Substitutions in a minibinder against a DUF835 domain-containing protein

The starting design was a 72-residue minibinder, set with one strand and one helix against a DUF835 domain-containing protein from Methanomicrobiales. Every structure and effect reported here came from computational prediction rather than measurement.

Target sequence: MTVRLWCWPGVTFELGQLKVLVAPPERMAALLELPEIVNFHTRYLHHGRSEVLFRVPPIRSEHFEPMTCATLEELMAAVRSSFHTVLMVEWSPALAAGLEVEERGRRMARLTAALKRRADSSIVIVFAPAMDEALRQVSAGADQTVWLVPRPAEPRPTVTVAARAKAQRTLTEA

Starting binder sequence: MRAEVEAAIRRHFPNGDPGVRIELEYHEGPDGSESVDIYIEAKPSLLRRAFDLVNEAVDDGFALLAVVRPPR

Predicted starting complex, target first:
């Protein structure tokens, strides 16, 4: 069974893939407001006060687990311990602040490897409003990187769960 | 805008580097505004250069959607 979050034309988030989304926080907030999000066990990792979660009504589902990570080590541990269908990471440059270039490279390589391993059984989304040097390293290991810039009057995103067992019947029902 | 987008592509990927494939989809909004959606498939060694092109296109206001991925 293939699980997909079909969000915008040409943009999907799929089980088995690590993807990076570079977009204003309003884009991620709009995604989290979709009623289909409660259909998945989701872990949402962020540093400090989330730029996204304050933009949405509280998500009242036992399936949604927000967690604060103060350090890269905490983030990596939370990634490695995840069993959720969806793993979302709100990236912050503060997580890599103060690290020397070589140490940053080593830690980001380990984080990227952990994210890719988690993606074997999860939809893994790393989100940031801008691409910094540390995030570029994650993106270079990702299956896809997507930039979304707001347009006036842009349609709301949609979420579609696709079951792969009967693809022809699925297309007819959509 | 097409000339500006093509110039940016040529600066980052002169002579059609065989490890990169770029598809462009141009749009005109109801107010006459123009934009481009950029889709790039690039081998791993070219991914950073692809990111640089997309960041330039987004920063210059040409691109409102862009996707970069390695080949399957």

The binder's third strand paired with a target strand, with binder L64, A66 and V68 making backbone hydrogen bonds to target V149, W147 and T145, respectively. The binder's second helix covered target W147 and met the target helix carrying R136, S139 and A140. Each design was compared with the parent sequence, the best so far, which was initially the starting design.

1. P70E replaced a binder loop proline that rested against target D143. The modelled interaction became much weaker, and no reliable pose emerged. Glutamate may have been repelled by the aspartate, and the loop also lost proline's rigidity.

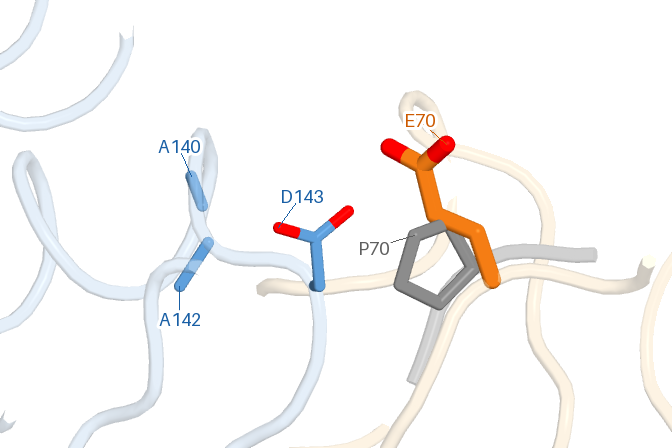
Binder P70E beside target A140, A142 and D143, with the old side chain gray, the new one orange and target residues blue. Each close-up shows one of several predicted models, with close polar atoms joined by dashes; the description keeps to bonds found in a majority of the models.

2. V67S+R69Y changed the binder's third strand, where V67 touched target Q144 and V146, and R69 touched Q144. The result was a weaker modelled interaction with an uncertain pose. Serine offers less nonpolar surface than valine and favors strands less, but its effect could not be separated from the tyrosine's.

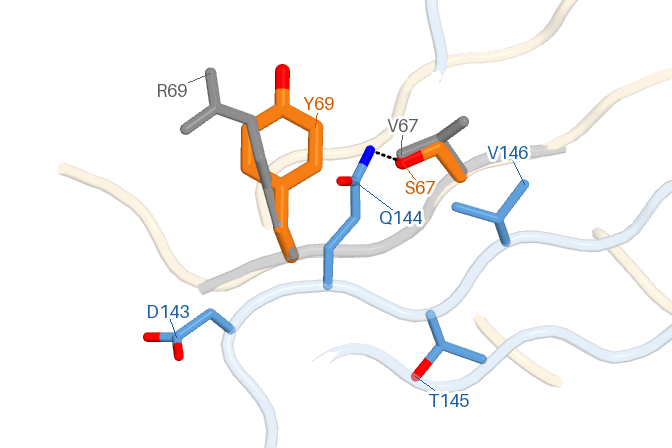
Binder V67S+R69Y with target D143, Q144, T145 and V146.

3. F51S altered the binder's second helix, where phenylalanine sat among target M131, S139, A140 and W147. The modelled interaction weakened sharply, leaving no dependable placement. A small polar side chain probably could not fill this largely nonpolar pocket.

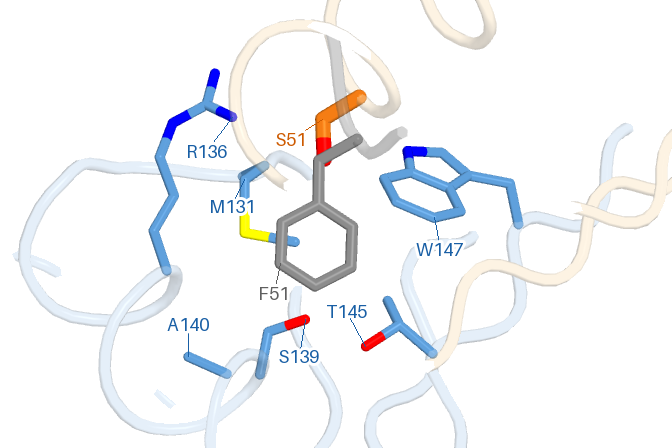
Binder F51S with target M131, S139, A140 and W147.

4. F51Y added a hydroxyl to the same binder ring, between target M131, S139, A140 and W147. This design had a far weaker modelled interaction and no convincing pose. Aromatic character was apparently insufficient, and the pocket may lack room or a hydrogen-bond partner for the hydroxyl.

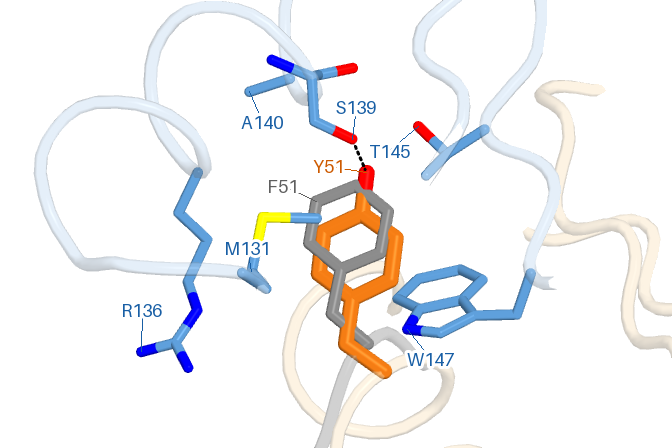
Binder F51Y with target M131, S139, A140 and W147.

5. L47E+L64F replaced two binder leucines: L47 in the helix touched target A140, and L64 in the strand lay against target V149 and R151. The modelled interaction was much weaker, and the binder's position was unresolved. A charge against alanine or a bulky ring at the strand's end could have been responsible.

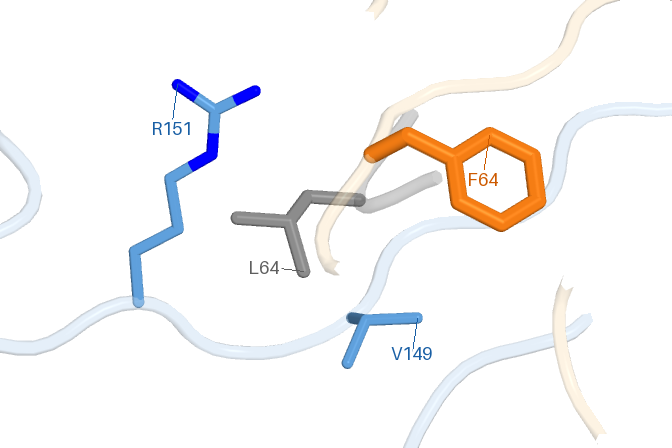
Binder L64F with target V149 and R151.

6. A66L enlarged a binder strand residue that lay against target W147 and hydrogen-bonded to its backbone. A large weakening of the modelled interaction followed, without a trustworthy pose. Alanine probably left space for the tryptophan ring that leucine would crowd.

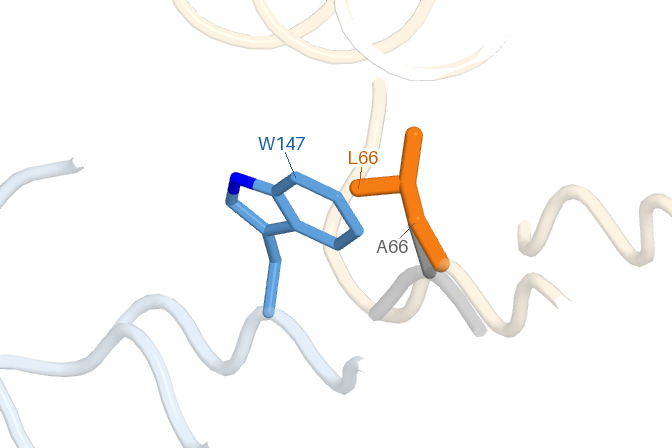
Binder A66L with target W147.

7. D52K+L65V changed binder D52, which formed a salt bridge with target R136, and binder L65, which touched target L148. The modelled interaction grew far weaker, and no clear pose was found. Lysine would put a positive charge beside the arginine and valine would shorten the reach toward L148, so either may have contributed.

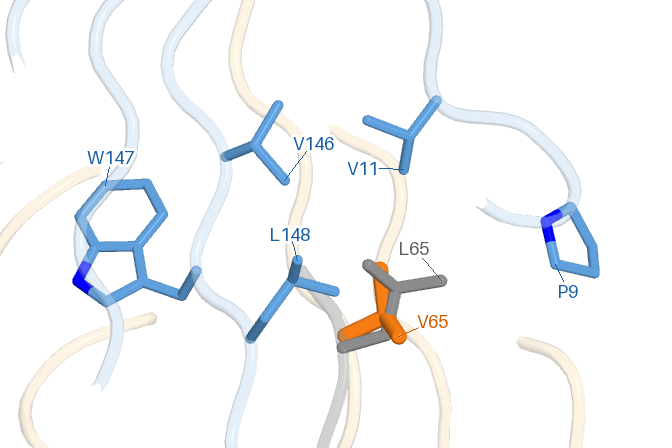
Binder L65V with target V146, W147 and L148.

8. L64F+A66L combined substitutions at binder strand positions facing target V149 and R151, and W147, respectively. Again the modelled interaction was much weaker and the placement unreliable. A66L alone had caused a large loss, so this design revealed little about L64F.

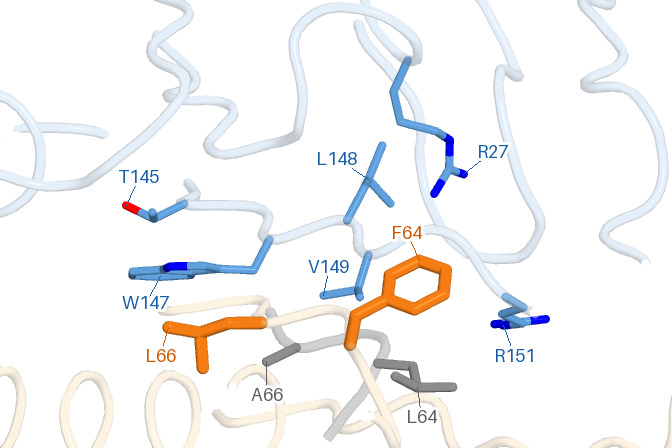
Binder L64F+A66L with target W147, V149 and R151.

9. L64E put an acid in place of the binder leucine touching target V149 and R151. The modelled interaction weakened, with no settled pose. Any attraction to the arginine apparently failed to make up for losing leucine's nonpolar fit against the valine.

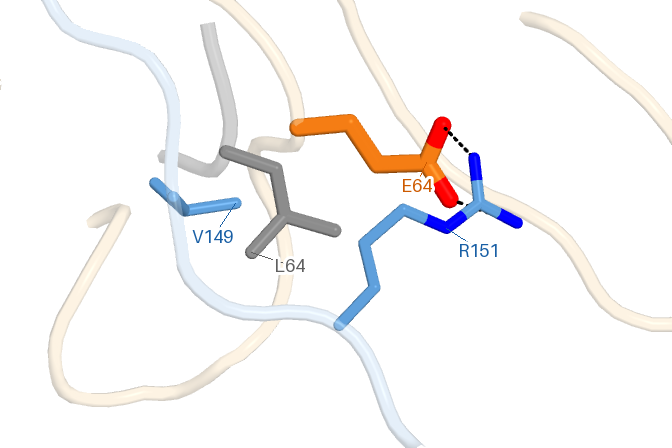
Binder L64E with target V149 and R151.

10. F51Q+V54M changed the binder phenylalanine in the target's M131, S139, A140 and W147 pocket, and a binder valine touching target W147. The modelled interaction came out far weaker, and the pose was doubtful. Loss of the ring was a plausible cause given designs 3 and 4, although methionine was not tested alone.

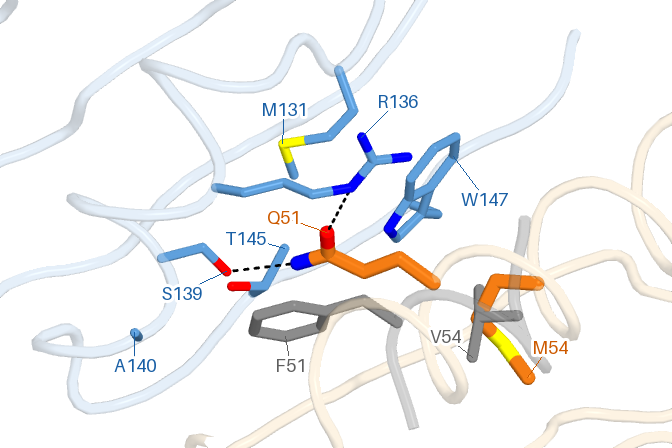
Binder F51Q+V54M with target M131, S139, A140 and W147.

11. A66F introduced an aromatic ring where the binder's alanine met target W147. This made the modelled interaction much weaker and yielded no credible pose. Like the leucine result, it suggested too little room beside the tryptophan for a large side chain.

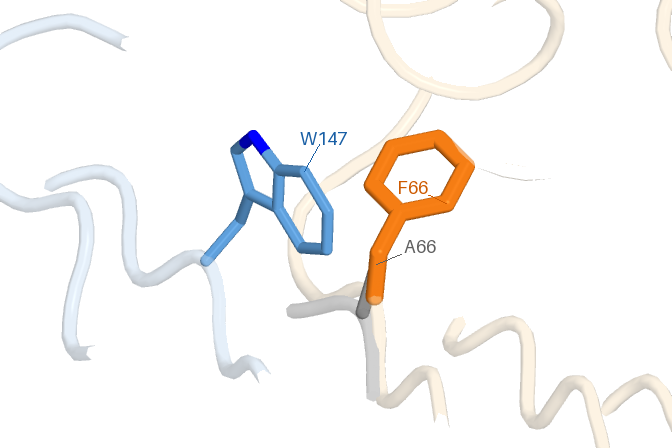
Binder A66F with target W147.

12. V58G removed a side chain in the binder helix that touched target W147 and V149. The modelled interaction weakened greatly, and the binder could not be placed reliably. Glycine would give up this nonpolar contact and might also loosen the helix.

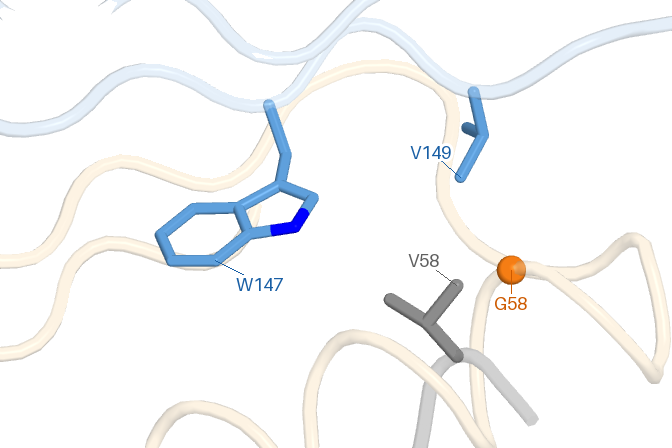
Binder V58G with target W147 and V149.

13. R48H replaced a binder helix arginine that formed a salt bridge with target E133 and hydrogen-bonded to target R136 through the backbone, with the two arginine charges close together. The modelled interaction became much stronger, and this design became the parent sequence. H48 kept the hydrogen bond and lay against R136, while the salt bridge disappeared. Histidine is mostly neutral, so relief of the repulsion probably outweighed that loss.

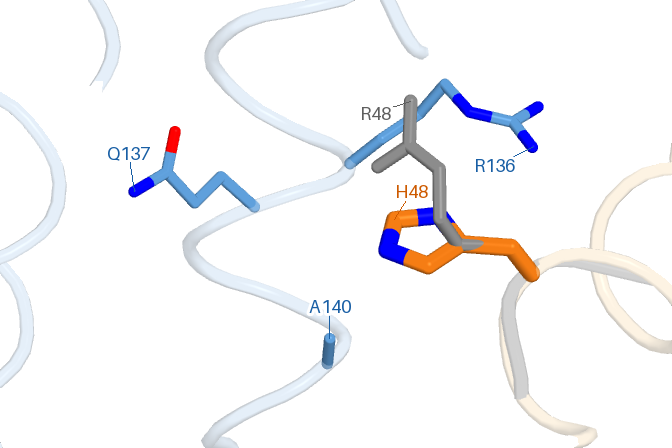
Binder R48H with target R136, Q137 and A140.

14. E25D+L65I changed binder E25, a first-strand residue without a consistent target contact, and binder L65, which touched target L148. Relative to the new parent sequence, the modelled interaction was far weaker. The pose moved, with D25 grazing target K166 and A167 and I65 still meeting L148. These contacts did not explain the loss, though both this design and design 7 placed a beta-branched residue at binder position 65.

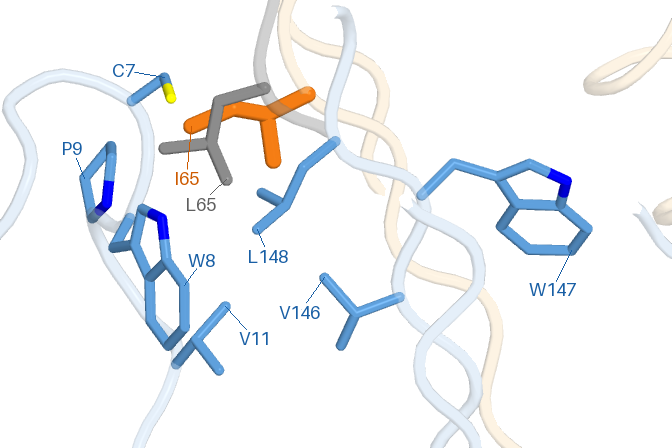
Binder L65I with target V146, W147 and L148.

15. D17L+D52A removed two binder acids: D17, in a loop with no persistent target contact, and D52, the salt-bridge partner of target R136. A much weaker modelled interaction resulted, with no reliable pose. As in design 7, losing the salt bridge was a likely contributor, but a second substitution prevented firm attribution.

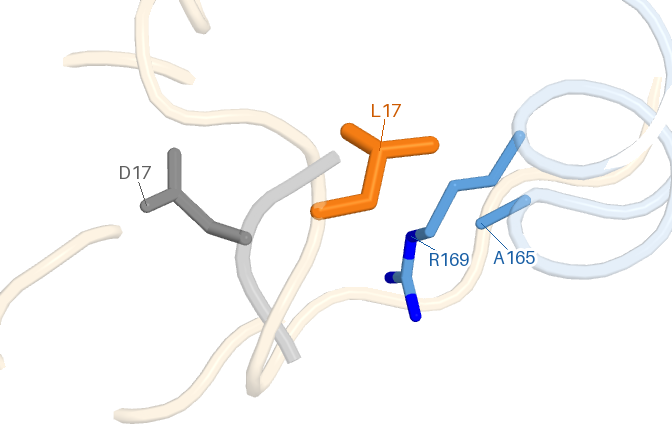
Binder D17L with target A165 and R169.

16. H48Y+F51W enlarged binder H48, beside target R136, and binder F51, in the pocket at target M131 and W147. The modelled interaction weakened substantially. In a displaced pose, Y48 touched R136 without the backbone hydrogen bond, and W51 met target R136, S139, A140 and W147 but not M131. Binder L47 also lost contact with A140, suggesting that the larger rings together unseated the helix.

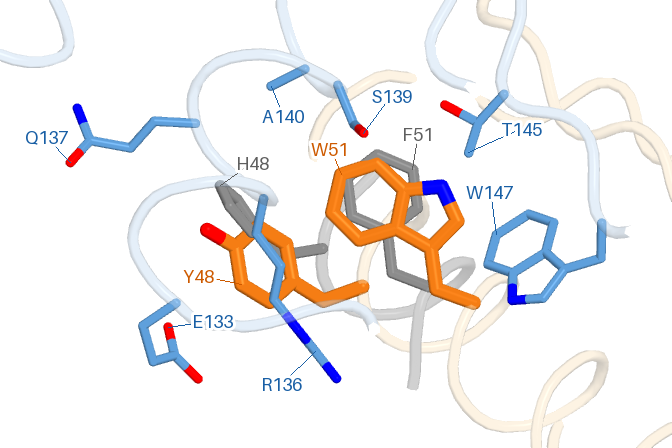
Binder H48Y+F51W with target R136, S139, A140 and W147.

17. I22V+P70K changed binder I22, a first-strand residue with no regular target contact, and binder P70, which rested on target D143. The modelled interaction was weaker. The pose changed, and V22 still had no steady partner. K70 touched target G141 and hydrogen-bonded to the backbones of G141 and D143, but approached the like charge of target K116. That repulsion, the loss of proline shared with design 1, or I22V itself may have offset the new bonds.

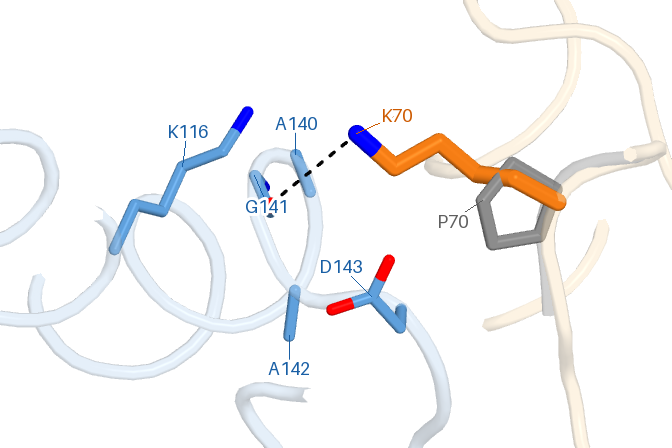
Binder P70K with target K116, G141 and D143.

18. F62I+A63D altered the binder loop before the third strand, where F62 had no lasting target contact and A63 only brushed target V149. The modelled interaction grew stronger, and both substitutions were kept. In an adjusted pose, I62 grazed V149, while D63 lay against target P150 and R151 and formed a salt bridge with R151. Binder E25 gained contact with target R164, and binder V58 left target W147. The new charge pair was a plausible source of the gain, although neither substitution was tested alone.

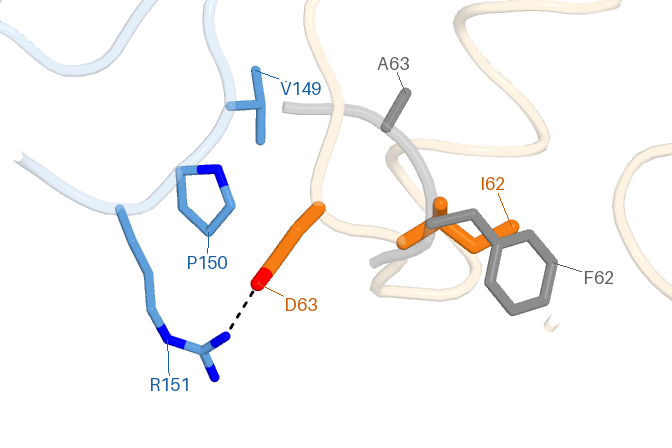
Binder F62I+A63D with target V149, P150 and R151.

The best design overall carried R48H+F62I+A63D. Its modelled interaction was much stronger than that of the starting design, and its interface was predicted with confidence.

Final binder sequence: MRAEVEAAIRRHFPNGDPGVRIELEYHEGPDGSESVDIYIEAKPSLLHRAFDLVNEAVDDGIDLLAVVRPPR

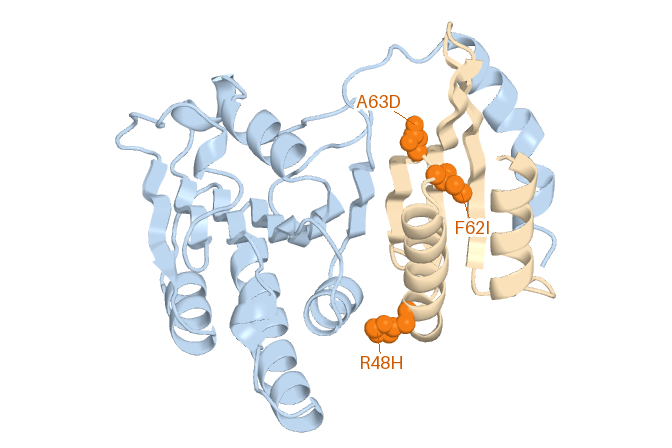
The final complex, with the target pale blue, the binder pale orange and side chains differing from the start as orange spheres.

The predictions favored a binder that pairs with the target strand through positions 64, 66 and 68 and surrounds target W147 with closely fitted side chains. Binder position 51 did best as phenylalanine, with both serine and tyrosine disfavored, and position 66 as alanine rather than leucine or phenylalanine. Binder L64 and V58 supplied nonpolar contact with target V149, which argued against an acid at 64 or glycine at 58. Binder V54, V68 and the hydrogen-bonding N55 completed the setting of W147. Keeping binder L47, L65, V67 and P70 was also favored, although only P70 was changed alone.

Around this core, the predictions favored acidic or neutral partners for the target's arginines. Target R136 suited histidine at binder position 48 and aspartate at 52. In the final model, binder D63 paired with target R151, and binder E25 with target R164. The main features to avoid were positive charge beside R136, added bulk against W147, and a polar or poorly fitting residue in place of binder F51.